A tyrosine on a β-strand marks this site on a DUF3892 domain-containing protein from Acidobacteriota. The site combines small hydrophobic side chains, a strand with backbone groups free to pair, and acidic residues. The binder is a 126-residue nanobody.

Target sequence: MNHALLIDCVSKDDRLNPYERIQRIGGPNIPDVPAPDASRLMAGLRRRALAVSERPRWSLPLGEAIQGMLDGEWTFYIYFGAHQEIVNVEVAQSPSGCLYLKTEIDRDTPDELLFLPECR

Starting nanobody: QVQLQESGGGLVQAGGSLRLSCAASGGTFILIVMAWFRQAPGKAREFAAGIDYPGVIIDYEDSVKGRFTISRDNAKNTMYLQMNSLKPEDTAVYYCAAVGPGSRVRISNSKSYNYWGKGTQVTVSS

The two are predicted to dock like this:
Amino acid sequence: MNHALLIDCVSKDDRLNPYERIQRIGGPNIPDVPAPDASRLMAGLRRRALAVSERPRWSLPLGEAIQGMLDGEWTFYIYFGAHQEIVNVEVAQSPSGCLYLKTEIDRDTPDELLFLPECR
Amino acid sequence: QVQLQESGGGLVQAGGSLRLSCAASGGTFILIVMAWFRQAPGKAREFAAGIDYPGVIIDYEDSVKGRFTISRDNAKNTMYLQMNSLKPEDTAVYYCAAVGPGSRVRISNSKSYNYWGKGTQVTVSS
Repeated sequence: MNHALLIDCVSKDDRLNPYERIQRIGGPNIPDVPAPDASRLMAGLRRRALAVSERPRWSLPLGEAIQGMLDGEWTFYIYFGAHQEIVNVEVAQSPSGCLYLKTEIDRDTPDELLFLPECR
Repeated sequence: QVQLQESGGGLVQAGGSLRLSCAASGGTFILIVMAWFRQAPGKAREFAAGIDYPGVIIDYEDSVKGRFTISRDNAKNTMYLQMNSLKPEDTAVYYCAAVGPGSRVRISNSKSYNYWGKGTQVTVSS
């Protein structure tokens, strides 16, 4: 059973290319479910990776988030408050061939994700 | 095939409390949103409360806000509705509803939900 995770924030850089501006995504932990771990490498460097389940939130680099979706480890959704609606997130390919995330209500660029608050 | 089973309904005096449970079984995917709907005799079925999988997106119909509390226990695959300060107008059959990932969901819209329980009767006497 893969988990469906709510994205409620993103981390963006200064680049002009909207397909590549999002660097990380984040959201709330699910009670009684281990938070997604961004990397087994990070877990190896930090013994306290076990404390991830004690944290109020998860955070993933975009590449790890996409890879997990492709591997069937998780899916993502957002809350579109203007219509009180839950909307799915999908993997898409930019004109340059890079993979990125968008919502099912975005025509092309990930506008609804770009609108989310910065992760704290 | 996902199956939903409600329990906890019954007869209670006005001002009393009941706790409804909805146990889900049989699915191979998570239920991204679960909700309670209710239908009073002679009326259309209406939304009461809904909750997403992390328990962060929570919505209530105005007439129950402050009196009802929805929660879920994902380890037990069970949703709850704590109903306090019950009124005769809360008398209804209460239905559990749920939907898996991949669908767009308007939380208060019954058409968003793919799985339904058979309902449990709540009767509030004056």

Every structure and outcome here is computed, by comparing predicted interfaces, and none is measured. Numbering runs sequentially along each chain and follows no antibody scheme.

The tyrosine is target Tyr77, which at the start hydrogen-bonds to binder Asp52 and touches binder Ile32. CDR1 also covers target Ala4, while CDR2 lies against target Leu6, Pro28, Ile30 and Tyr79. In CDR3, Val105 pairs its backbone with target Ile86, and Arg104 forms a salt bridge with target Glu85.

The first step combines Val56→Ile in CDR2 with Gly102→Ser and Ser103→Lys in CDR3. On this prediction, they would make binding stronger. Ser103 only grazes the target, whereas Lys103 reaches target Glu104 and Ile105, a neighbourhood suited to a long, positively charged side chain. Both new CDR3 residues pair backbone to backbone with target Asn88, already a partner of Gly102. Ile56 keeps target Pro28 but leaves Leu6. The credit cannot be divided, and all three substitutions carry forward as the current lead.

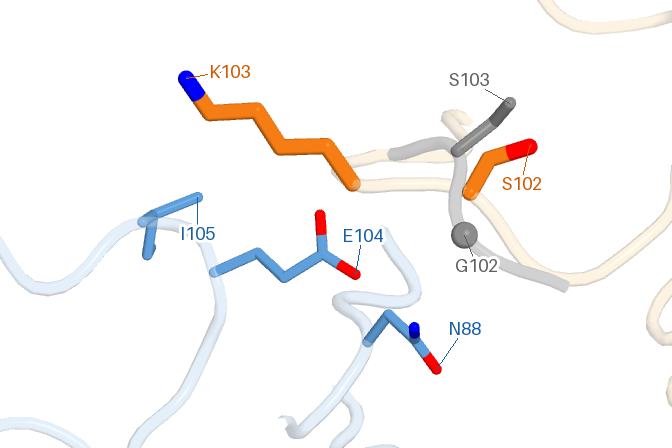
Ser103→Lys and Gly102→Ser, with the old binder laid onto the new pose, old side chains gray, new ones orange, and target Asn88, Glu104 and Ile105 blue. Only one of the repeated predictions is pictured each time, with dashes for its possible hydrogen bonds; the text goes by what most predictions agree on, which may be fewer bonds.

If the binder takes on Ile57→Val in CDR2 and Arg104→Ser in CDR3, its predicted engagement will likely be severely impaired. The variant has no reliable placement, so its contacts cannot be read. In the current lead, Ile57 rests on target Leu6 and Tyr79 and Arg104 pairs with Glu85, so lost bulk and lost charge are both plausible causes.

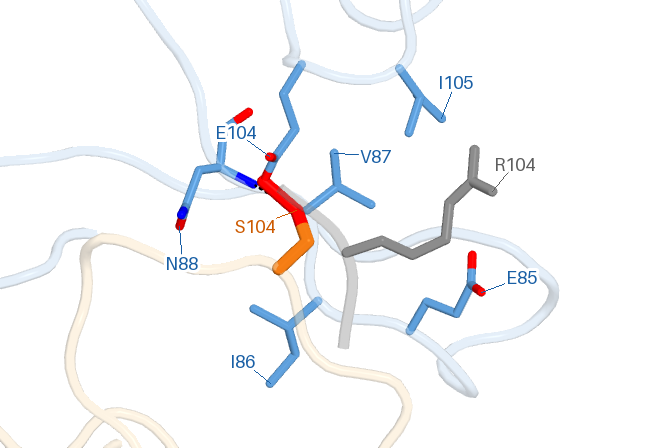
Arg104→Ser beside target Glu85 to Asn88, Glu104 and Ile105.

Consider Tyr53→His in CDR2. It is predicted to help binding, and it joins the current lead. Either ring sits against target Ala4, so the contacts do not explain the gain, though the smaller ring may fit more easily.

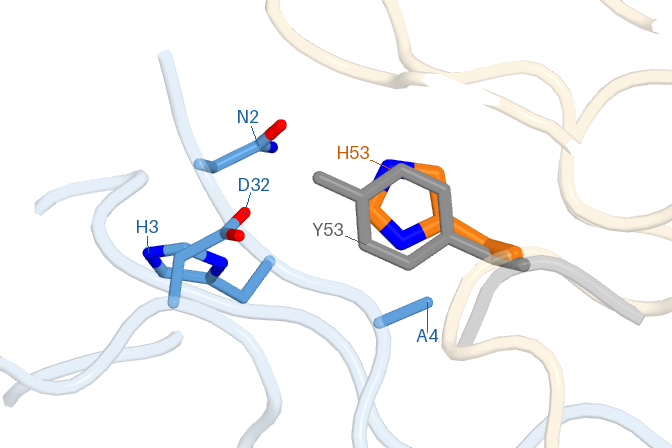
Tyr53→His near target Asn2, His3, Ala4 and Asp32.

Grafting Asp59→Glu in CDR2, with Ser102→Glu and Arg106→Tyr in CDR3, onto the current lead greatly loosens its modelled grip. Glu59 keeps the hydrogen bond to target Gln84 and adds Tyr79 as a partner. However, Glu102 loses the backbone pairing with target Asn88, and Tyr106 replaces a salt bridge to Glu85 with a hydrogen bond. The loop also becomes more negative near acidic target residues, which may add to the cost.

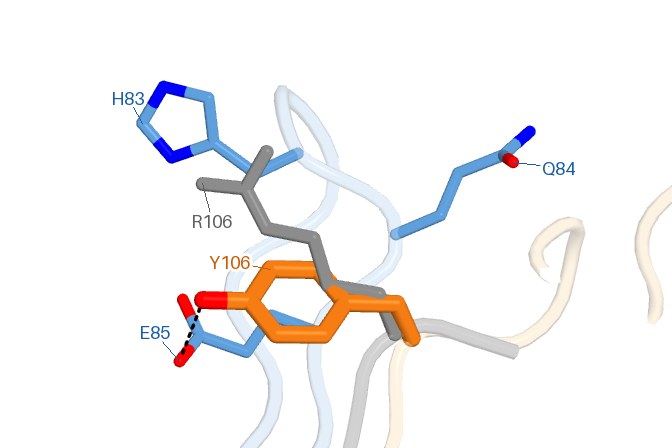
Arg106→Tyr beside target His83, Gln84 and Glu85.

Binding under His53→Glu and Arg104→Phe is predicted to be heavily impaired. Glu53 all but leaves target Ala4. Phe104 lies against target Glu85 and Val87 but cannot form the arginine's salt bridge, and nearby binder Ser102 lets go of Asn88. Added hydrophobic contact seems a poor exchange for charge pairing, although either substitution could be responsible.

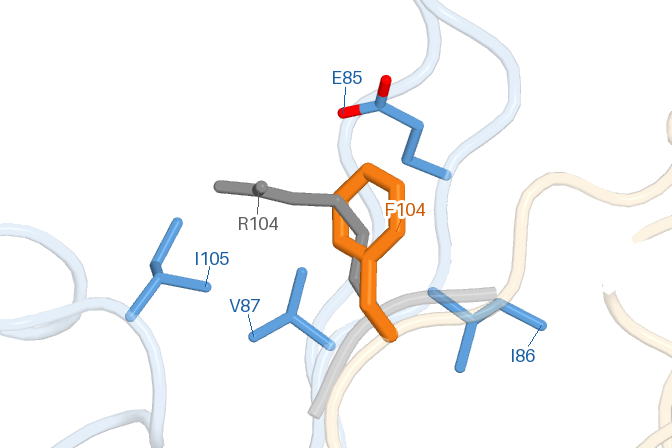
Arg104→Phe with target Glu85, Ile86, Val87 and Ile105.

On this prediction, Ser102→Ile alone would make binding much weaker. The backbone hydrogen bond to target Asn88 disappears, and neighbouring Lys103 comes off target Ile105. Farther away, binder Ile32 loses Tyr77 and His53 loses Ala4. Glycine and serine both bond to Asn88 from here, while glutamate and isoleucine do not, suggesting that only a small side chain lets the backbone settle into place.

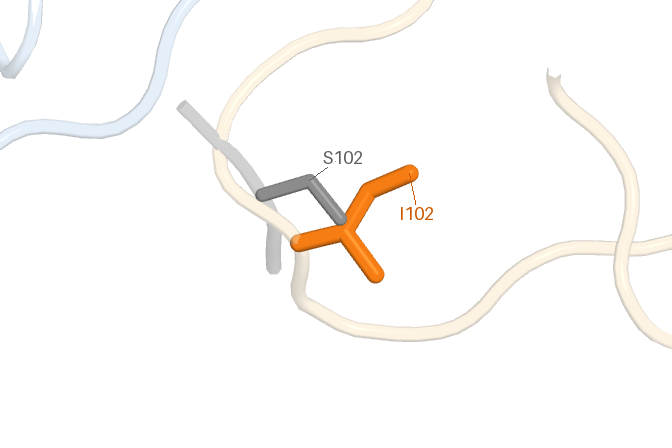
Ser102→Ile, with no target residue near enough to be drawn.

If the binder takes on Ile30→Leu in CDR1, with Pro54→Ser and Ile57→Thr in CDR2, its engagement is expected to be impaired. Leu30 keeps target Asn2 and His3 but loses Ala4. Ser54 touches target Ile30 and trades the proline's packing against Tyr77 for a backbone hydrogen bond. Thr57 still meets target Tyr79, though with a more polar side chain. Framework Asp73 also approaches the like charge of target Asp32, so several causes are possible.

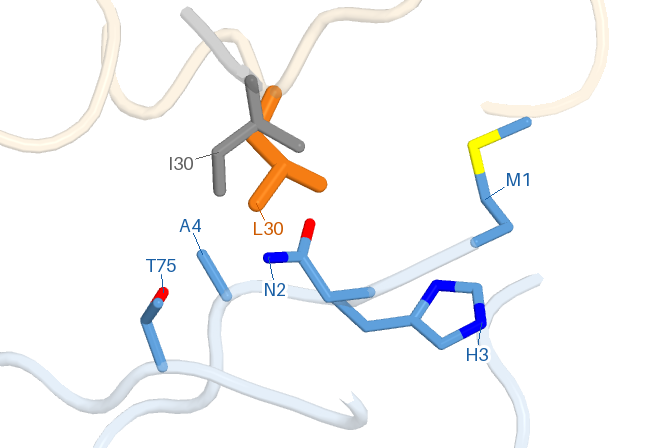
Ile30→Leu near target Met1 to Ala4 and Thr75.

Take Ile56→Thr by itself. It hurts predicted binding. Both side chains touch target Pro28, but threonine offers that ring less nonpolar surface, which may be the reason. Elsewhere, binder Pro54 loses target Tyr77 and Arg106 loses its salt bridge to Glu85, hinting at a shift across the interface.

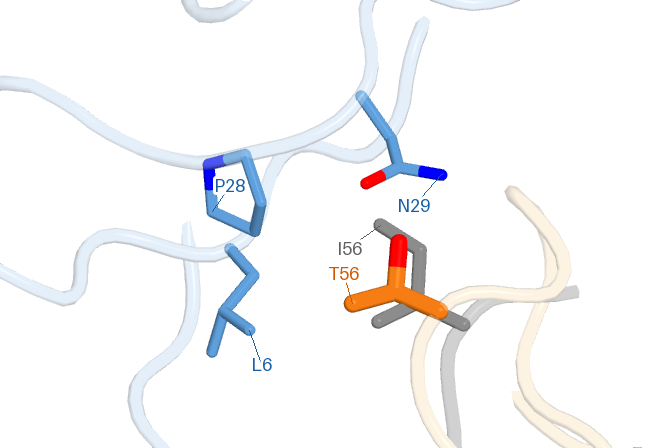
Ile56→Thr beside target Leu6, Pro28 and Asn29.

Grafting Ile30→Leu and Pro54→Gln onto the current lead improves its computed grip, and both are kept. Gln54 hydrogen-bonds to the backbone of target Ala4, which a proline side chain cannot do, and its own backbone bonds to Tyr77. Leu30 exchanges target Asn2 for Thr75 while holding His3 and Ala4. Binder Asp52 and His53 now rest against Tyr77, and Val33 reaches target Ile86. Leu30 also appears in an earlier, unfavourable combination, which points toward Gln54 without isolating it.

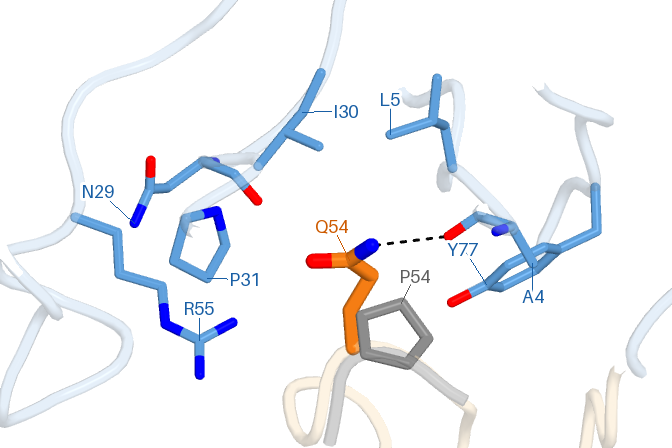
Pro54→Gln among target Ala4, Leu5, Ile30, Pro31 and Tyr77.

Binding under Gly55→Met in CDR2 and Lys103→Gly in CDR3 is predicted to be impaired. Gly55 has no lasting contact, and methionine merely brushes target Val52. Gly103 makes backbone hydrogen bonds to target Asn88 and Glu104 but gives up the lysine's packing against Glu104 and Ile105. The new bonds apparently do not compensate, and binder Val33 and His53 also lose Ile86 and Tyr77, respectively.

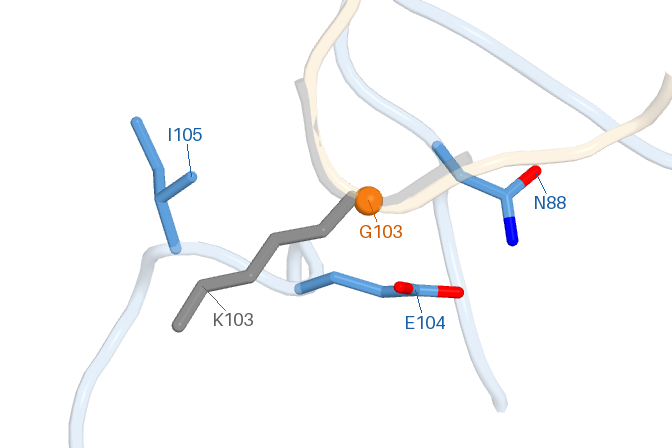
Lys103→Gly with target Asn88, Glu104 and Ile105.

On this prediction, Leu30→Lys with Ile57→Val would make binding much weaker. Lys30 stays on target His3 and Ala4 but touches Asn2 in place of Thr75. The shorter Val57 keeps target Tyr79 and loses Leu6, while binder His53 slips off Tyr77. Poorer hydrophobic packing is a reasonable inference, though these modest changes hardly explain so large a drop.

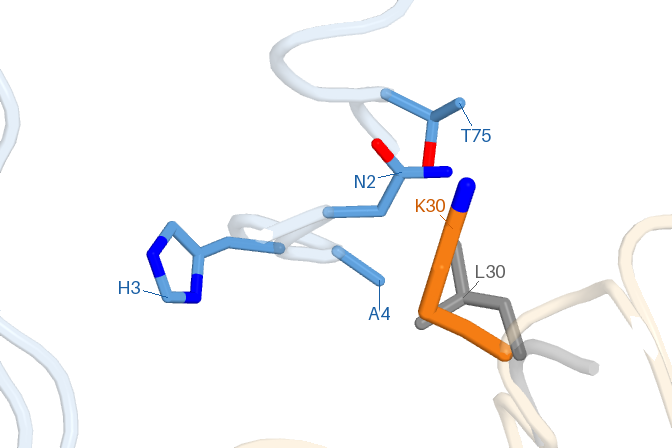
Leu30→Lys beside target Asn2, His3, Ala4 and Thr75.

If the binder takes on Asp52→Leu and His53→Gln in CDR2, its modelled engagement will likely be badly impaired. Leucine cannot keep the aspartate's hydrogen bond to target Tyr77 and settles against Tyr79 and Ile86. Gln53 leaves Ala4 and Tyr77 for target Ile30. The rest of the loop changes partners too, with Ile56 losing Pro28 and Ile57 losing Leu6. The replaced pair may hold CDR2 in register around Tyr77.

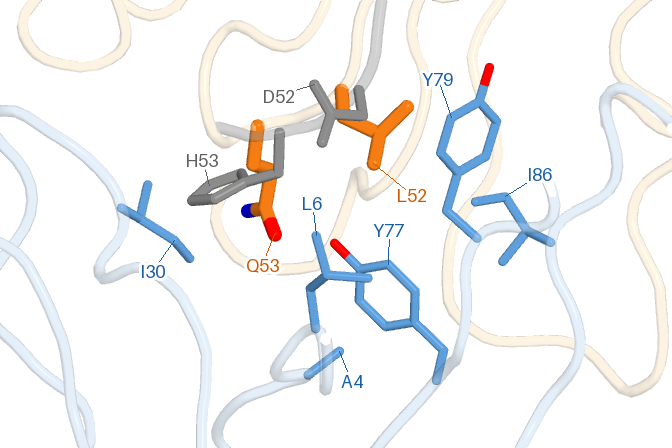
His53→Gln and Asp52→Leu, with the old binder laid onto the new pose, among target Ala4, Leu6, Ile30, Tyr77, Tyr79 and Ile86.

Now consider Asp52→Tyr, Ile56→His and Ile57→Thr together. This step is predicted to hurt binding severely, and it yields no trustworthy arrangement of the complex. It removes the carboxylate that bonds to target Tyr77, along with the isoleucines covering Leu6, Pro28 and Tyr79. CDR2 presumably no longer matches that surface, but no single substitution can be blamed.

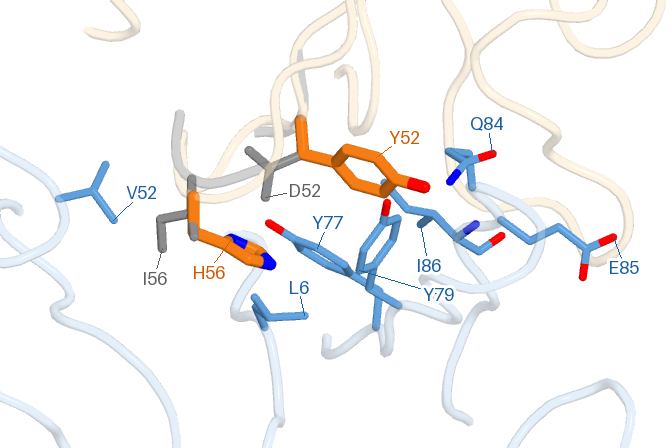
Asp52→Tyr and Ile56→His, with the variant laid onto the earlier design's pose, near target Leu6, Tyr77, Tyr79 and Ile86.

Grafting Gln54→Trp onto the current lead loosens its predicted grip. Tryptophan retains a hydrogen bond to the backbone of target Ala4 and adds contact with target His3, Ile30 and Pro31. Yet the backbone bond to Tyr77 goes, as does the packing of binder Asp52 on Tyr77, His53 on Ala4 and Val33 on Ile86. The large ring seems to gain its contacts at its neighbours' expense, so the Ala4 bond alone is not enough.

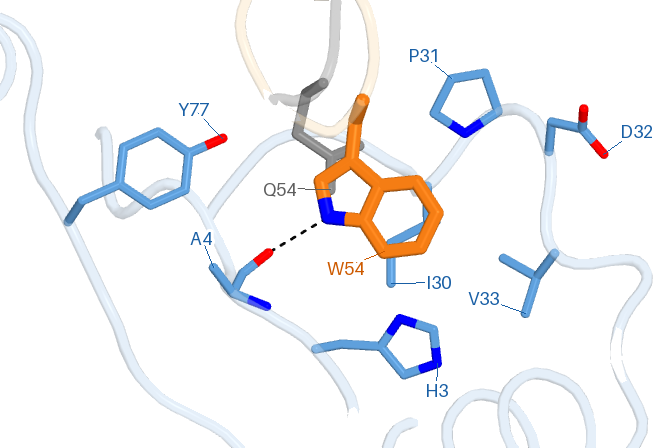
Gln54→Trp among target His3, Ala4, Ile30, Pro31 and Tyr77.

Binding under Val105→Lys in CDR3 is computed to be greatly impaired. Lysine keeps the backbone pairing with target Ile86, adds packing there and hydrogen-bonds to Asn88. Meanwhile binder Ser102 loses its own bond to Asn88, Lys103 leaves Ile105, and Val33 leaves Ile86. The long side chain may compete for Asn88 and unseat the loop.

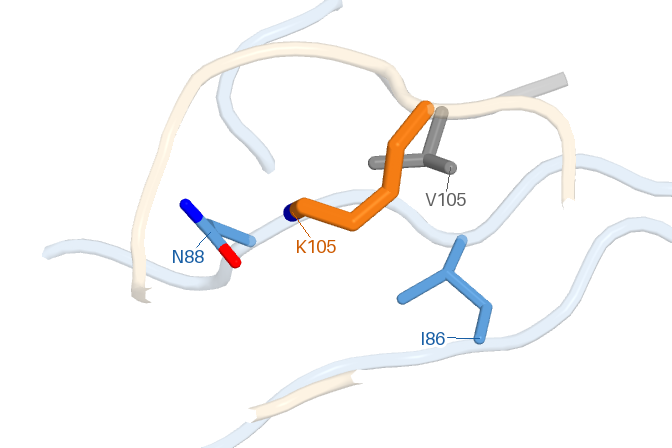
Val105→Lys beside target Ile86 and Asn88.

The best design overall carries Ile30→Leu, Tyr53→His, Pro54→Gln, Val56→Ile, Gly102→Ser and Ser103→Lys. It is predicted to bind far better than the starting nanobody, and its interface is modelled with confidence.

Final sequence: QVQLQESGGGLVQAGGSLRLSCAASGGTFLLIVMAWFRQAPGKAREFAAGIDHQGIIIDYEDSVKGRFTISRDNAKNTMYLQMNSLKPEDTAVYYCAAVGPSKRVRISNSKSYNYWGKGTQVTVSS

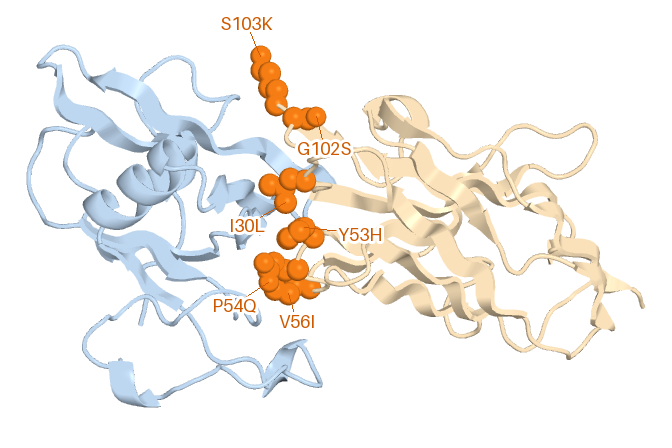
The whole final complex, with the target pale blue, the binder pale orange and the side chains that differ from the start as orange spheres.

The predictions favor a binder that surrounds target Tyr77 and Ala4 while pairing with the strand from Gln84 to Asn88. Around Tyr77, they prefer moderately sized polar residues: Asp52 to bond to the tyrosine, His53 to lie against it and Ala4, and Gln54 to reach the Ala4 backbone. Aliphatic side chains flank these, with Leu30 against target His3, Ala4 and Thr75, and Ile56 and Ile57 over Leu6, Pro28 and Tyr79.

Along the strand, the favored CDR3 makes backbone hydrogen bonds through a small Ser102, a compact Val105 and the untested Ile107. Its positive side chains meet the target's acids, Arg104 and Arg106 at Glu85 and Lys103 beside Glu104.

Single substitutions argue against bulk at binder position 102, lysine at 105, tryptophan at 54 and threonine at 56. Combined substitutions suggest, less directly, that it is also better to avoid replacing Asp52, shortening Ile57 or removing positive charge from CDR3. In these models, a side chain that gains contacts while its neighbours lose theirs usually makes a poorer design.